# Shaping a minibinder against a secreted Cystobacter protein

The binder covers a patch of β-strands and neighboring loops on a secreted protein from Cystobacter, where aliphatic and aromatic side chains lie beside charged ones. It is a 72-residue minibinder that meets this surface with a helix and several strands.

Target sequence: MSKTFLSAVLALTLSATTASADPYWYAIAPAEECKCDGFRTYTGWLTGVPEGQSSTEACYNTPATINNHVFSGADRCIKIGIQVGYFDVGDASCSSTGTDPSLWSCYQDPASTDPACQICQRKLNCDTGQIKRTC

Starting binder: MILKIKTKKNDKTYYAEVEIEEEDYEHLLREGVGPLPLFLKDPDTDKYVFGIVQYRSKGDKLITSDGDEIKR

All structures and outcomes here are computed, with nothing measured in an assay. Each mutant is made from and compared with the incumbent, the best design so far.

## The strands and the helix beside them

If P to G at position 37 were adopted, would it be worth keeping? No, predicted binding declines. In the binder's third strand, P37 rests against target I82 and V84. Glycine holds no steady contact, and binder I20 and L36 also lose target I80, suggesting that nonpolar bulk here helps seat the surrounding interface.

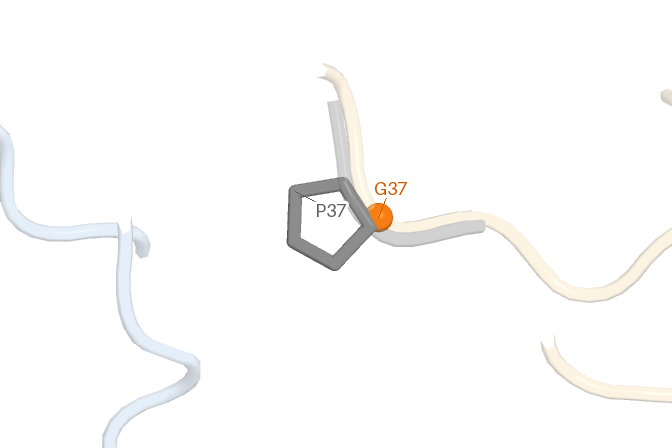
P to G at position 37, with no target residue near enough to draw; close-ups show old side chains in gray, new ones in orange and target residues in blue. The close-ups each come from a single predicted structure, whose polar contacts are dashed; the description keeps to bonds found in a majority of the models.

True or false: V to A at position 18 leaves binding about equal? True, as modelled. Alanine in the second strand still reaches target I80, so valine's extra methyl groups seem dispensable.

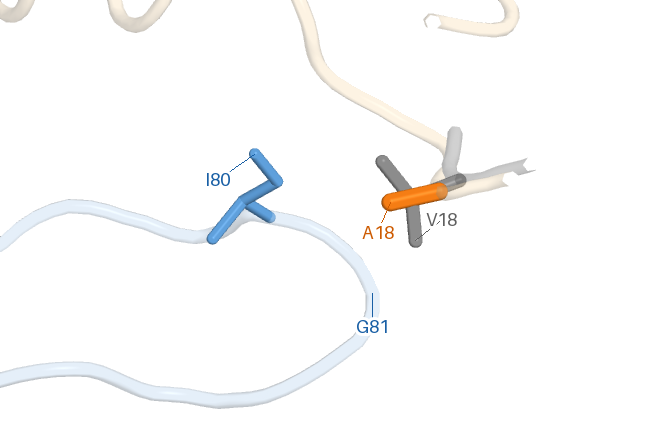
V to A at position 18, with target I80 and G81.

Does a mutant with E to R at position 19, L to D at 28, E to P at 31 and L to I at 36 bind less well? Yes, it is predicted to. Proline gives up salt bridges to target K35 and R76, and arginine loses a backbone hydrogen bond to target G81. Aspartate puts a charge against target I78, while isoleucine stays on target I80. No single swap can be blamed.

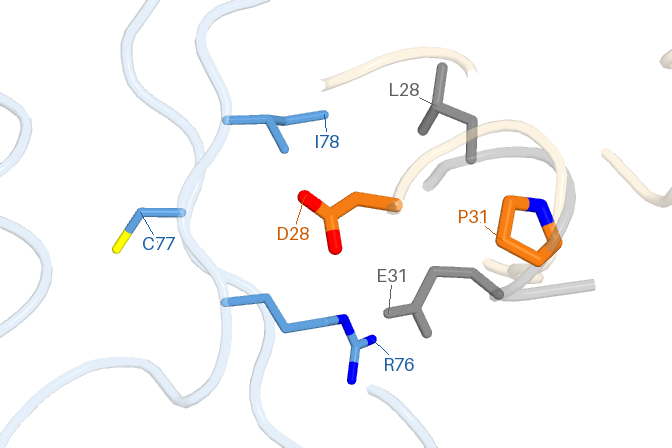
E to P at position 31 and L to D at 28, with target R76, C77 and I78.

Do L to Q at position 28, E to S at 31, F to Q at 50 and S to F at 65 push affinity up or down? Far down, in the prediction. Position 50 trades packing against target A27 and W45 for a hydrogen bond to Y26, and position 31 leaves its salt bridges for target L124 and N125. Binder Q28 meets target I78 and Y86, while binder F65 lies against target E32 and E33. Polar groups on greasy surfaces, and the reverse, may share the cost.

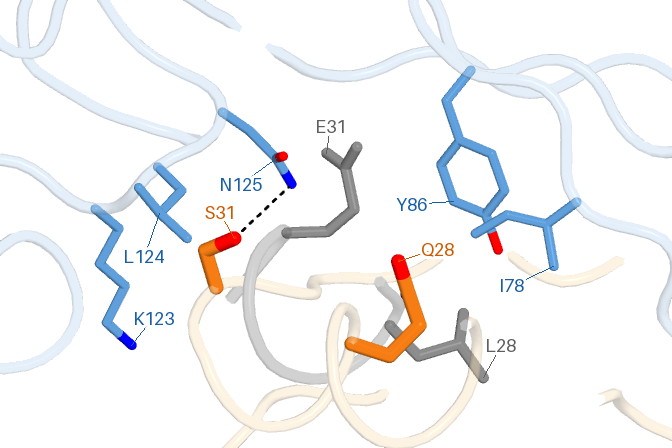
E to S at position 31 and L to Q at 28, with target I78, Y86, L124 and N125.

Is the mutant with P to D at position 37 worse at binding? Yes, it is computed to be far worse. Aspartate hydrogen-bonds to target T43 but abandons I82 and V84. That bond probably cannot repay the cost of stripping water from a carboxylate in a nonpolar spot.

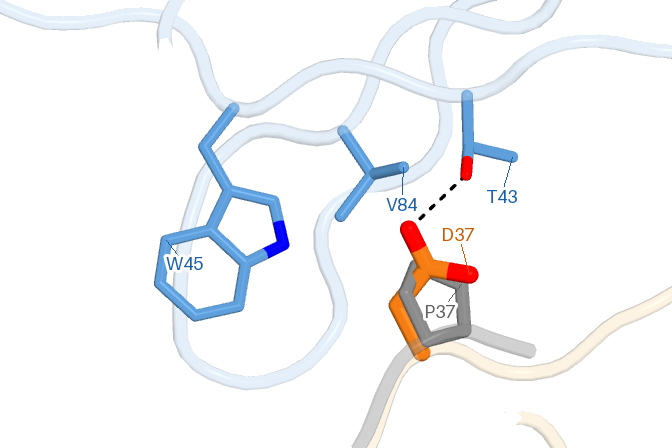
P to D at position 37, with target T43, W45 and V84.

Would H to F at position 27 be worth keeping? Yes, predicted binding improves, and this mutant becomes the incumbent. Histidine on the helix touches only target I78, whereas phenylalanine lies against R76, I78 and Y86. A more hydrophobic ring plausibly suits that surface, even though binder E31 exchanges its salt bridge with target R76 for a hydrogen bond to T41.

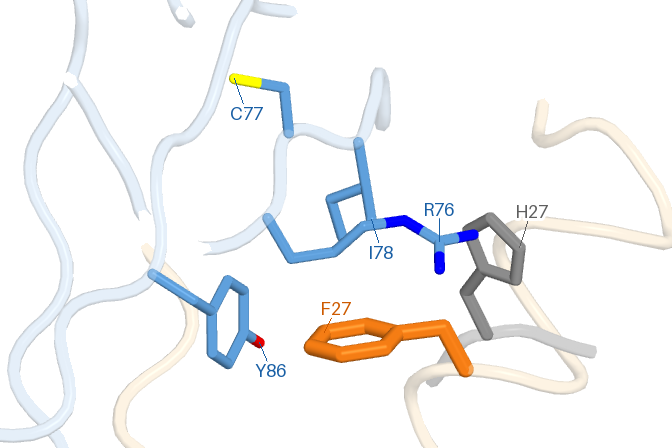
H to F at position 27, with target R76, I78 and Y86.

True or false: I to F at position 20, L to N at 36, L to Y at 38 and F to V at 50 together leave binding about equal? False; modelled binding is weaker. Binder F20 stays on target I80, but Y38 only grazes it, and binder N36 hydrogen-bonds to target Y86 instead. Valine keeps target W45 while losing Y26 and A27. Thinner nonpolar coverage is a likely shared cause.

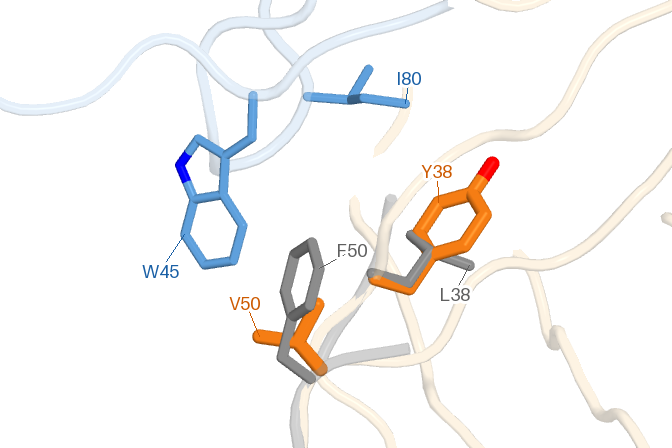
F to V at position 50 and L to Y at 38, with target W45 and I80.

## The loops and the third and fourth strands

Does the mutant with G to P at position 32 bind less well? No, it is predicted to bind better, and the swap joins F27 in the incumbent. Glycine in this loop has no stable partner, while proline leans on target K35, and binder Y55 gains a hydrogen bond to target Y86. Proline may also stiffen the approach to the third strand.

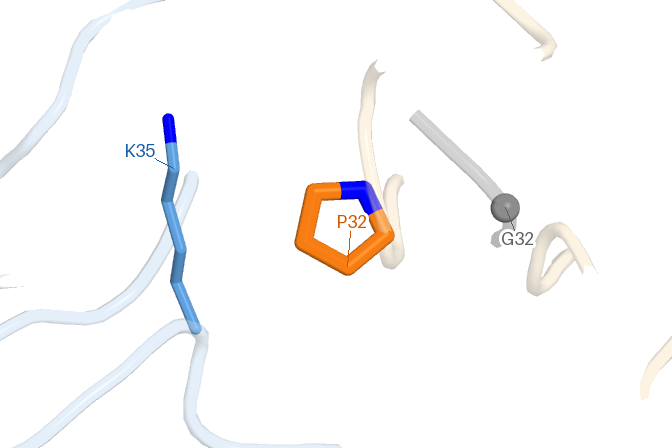
G to P at position 32, with target K35.

Which way do E to V at position 19, L to W at 36, P to V at 37 and Q to R at 54 move affinity? Sharply down, as computed. Binder V37 keeps target W45 and adds A27 but loses I82 and V84. Arginine forfeits glutamine's hydrogen bonds to the backbone of target P30 and E32. Position 19 stays peripheral, and tryptophan keeps target I80 while bonding to Y86. The losses seem to outweigh the gains, though their shares are unknown.

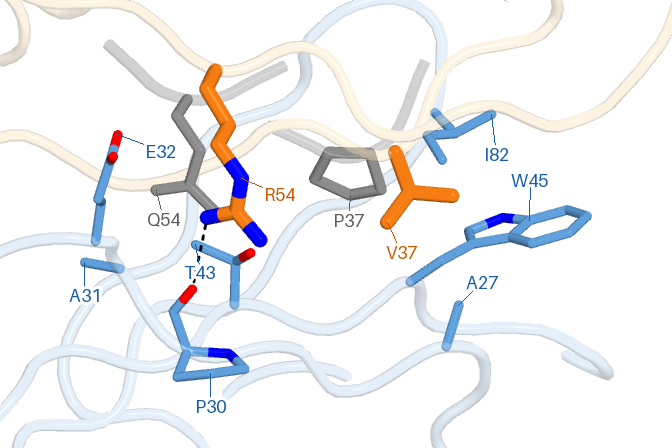
P to V at position 37 and Q to R at 54, with target A27, P30, E32, W45 and I82.

Is binding worse with D to N at position 11? No, the predictions are comparable. Neither residue in this binder loop holds on to the target, which may be why removing the charge matters little.

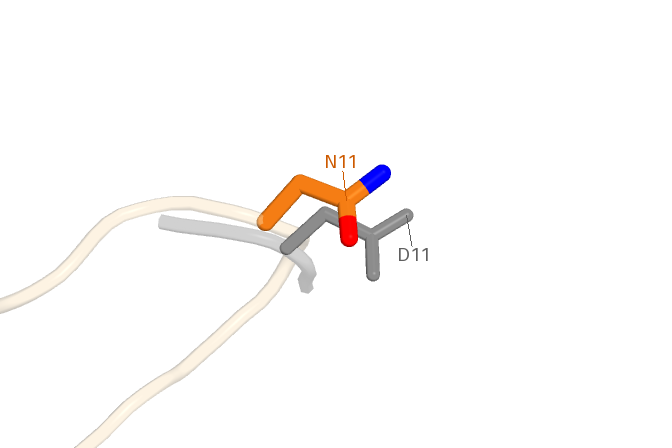
D to N at position 11, with no target residue close enough to show.

What does Y to W at position 55 do to affinity? It lowers the expected affinity. Tyrosine on the fourth strand hydrogen-bonds to target Y86, which tryptophan merely brushes. The bulkier ring has no hydroxyl and apparently cannot reproduce that bond, and binder E31 also loses its hold on target T41 and Y86.

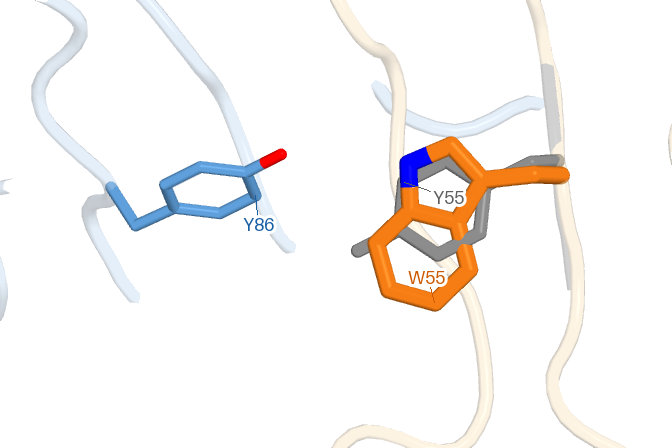
Y to W at position 55, with target Y86.

Would L to M at position 38 be worth adopting? Not especially; predicted binding barely changes. Leucine sits against target I80, while methionine skims I80 and I82, so a snug fit seems optional at this third-strand position.

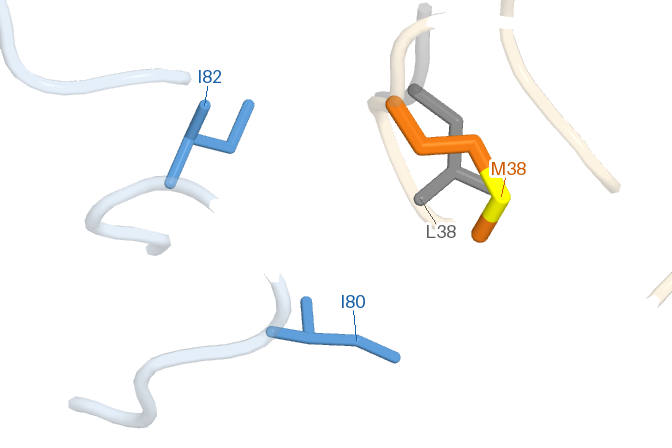
L to M at position 38, with target I80 and I82.

True or false: the mutant with E to A at position 31 binds about as well as the incumbent? True, by prediction. Alanine sheds a salt bridge to target K35 and a hydrogen bond to T41, but also removes a negative charge near target D88. These effects may offset each other.

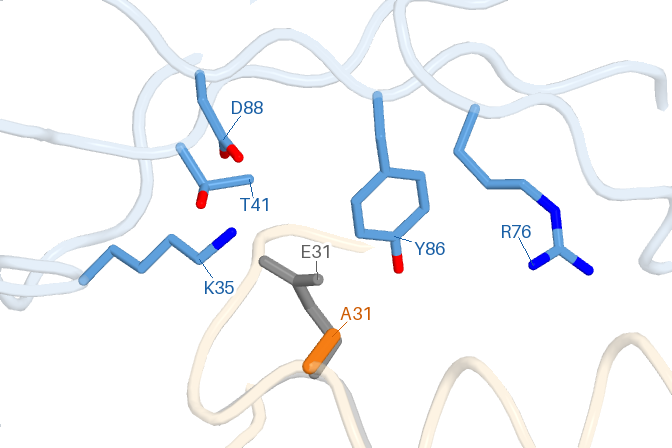
E to A at position 31, with target K35, T41, Y86 and D88.

Does L to M at position 36 weaken binding? No, modelled binding holds. Methionine loosens leucine's contact with target I80, and the backbone hydrogen bond from binder P35 shifts from target T43 to Y86. The strand appears able to accommodate this nonpolar substitute.

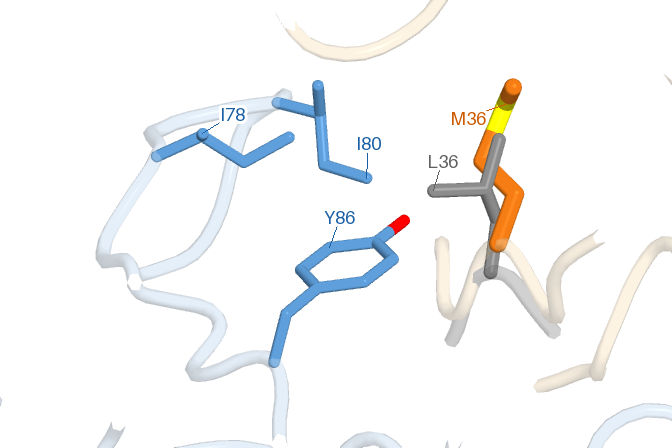
L to M at position 36, with target I78, I80 and Y86.

## The charged rim and the center

Do D to Y at position 24, V to R at 33, P to M at 35 and R to N at 56 send affinity up or down? Steeply down, in the prediction. The mutant cannot be placed reliably on the target, so its contacts are unknown. In the incumbent, D24 bonds to the backbone of target K79, binder V33 and P35 cover target A31 and nearby residues, and binder R56 pairs with target E33. Disturbing these together may unseat the binder.

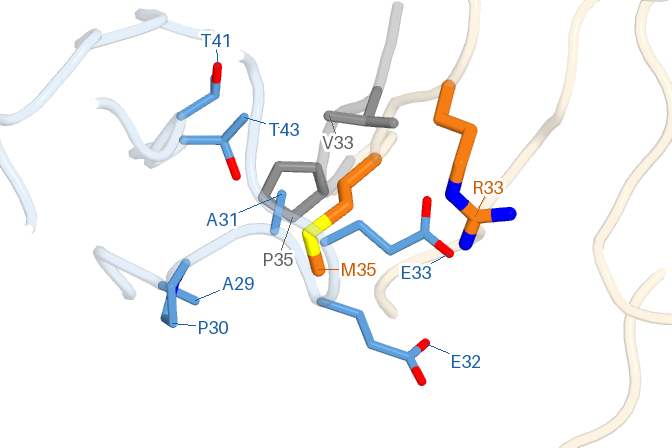
P to M at position 35 and V to R at 33, with target P30, A31, E33 and T43.

Is a mutant with R to S at position 30, V to S at 33, G to A at 34 and S to R at 65 worse at binding? No, it is predicted to be better, and all four swaps enter the incumbent. Binder R65 forms a salt bridge with target E32, which serine hardly reaches, and binder A34 adds packing against target Y86. Position 33 keeps only target E33, and position 30 has no steady contact before or after. The new charge pair and methyl group may both help, but neither is tested alone.

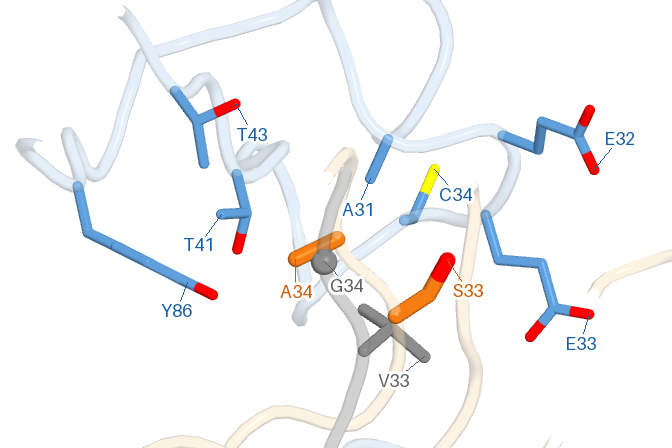
V to S at position 33 and G to A at 34, with target A31, E33 and Y86.

What does F to H at position 27 do to affinity? It lowers the computed affinity. Histidine touches the same target residues, R76, I78 and Y86, so the ring's hydrophobicity probably matters more than its reach. Binder E23 and D24 also lose their salt bridges to target R76.

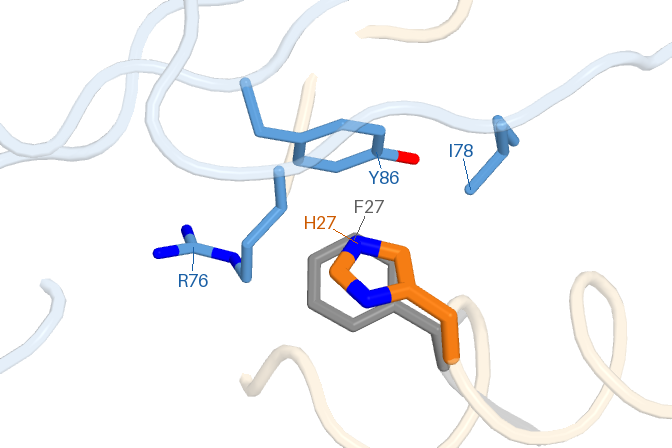
F to H at position 27, with target R76, I78 and Y86.

Would P to Y at position 37 be worth keeping? Not especially; expected binding is about the same. Tyrosine preserves contact with target W45, I82 and V84 and adds hydrogen bonds to A27, T43 and G44. Losses elsewhere, including the backbone bond from binder P35 to target T43, may cancel that gain.

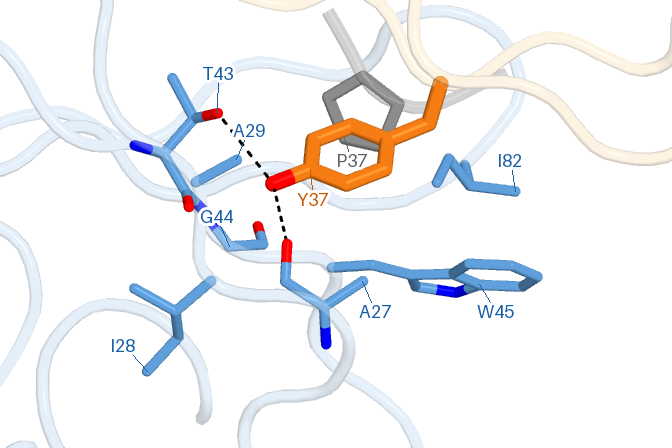
P to Y at position 37, with target A27, T43, G44, W45 and I82.

## The whole interface

The best design carries H to F at position 27, R to S at 30, G to P at 32, V to S at 33, G to A at 34 and S to R at 65. It is predicted to bind far better than the start, with a confidently modelled interface.

Final binder: MILKIKTKKNDKTYYAEVEIEEEDYEFLLSEPSAPLPLFLKDPDTDKYVFGIVQYRSKGDKLITRDGDEIKR

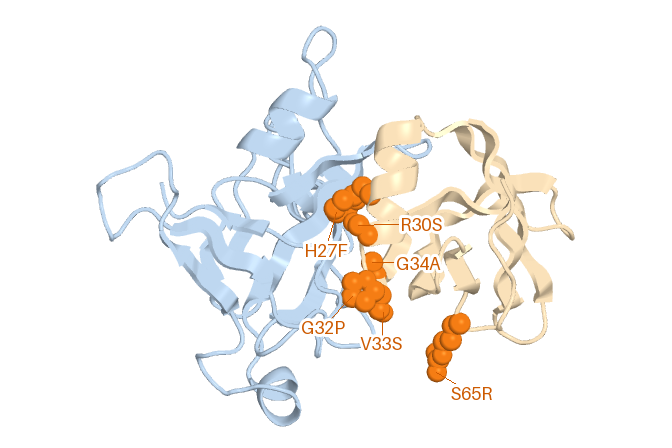
The final complex, with the target pale blue, the binder pale orange and side chains that differ from the start as orange spheres.

The predictions favor a nonpolar center, with phenylalanine at binder position 27 against target R76, I78 and Y86, and proline or tyrosine at 37 over target W45, I82 and V84. They also favor proline at 32 beside target K35 and tyrosine at 55 bonding to target Y86. Evidence from grouped swaps is less certain, but supports binder F50 on target W45, binder P35 and Q54 along the target loop around P30, binder A34 on target Y86, and binder R65 opposite target E32.

Binder positions 11, 18, 31, 36 and 38 tolerate the single swaps tried there. The predictions count against glycine or aspartate at 37, histidine at 27, tryptophan at 55, and combinations that strip nonpolar cover from the target's hydrophobic patch.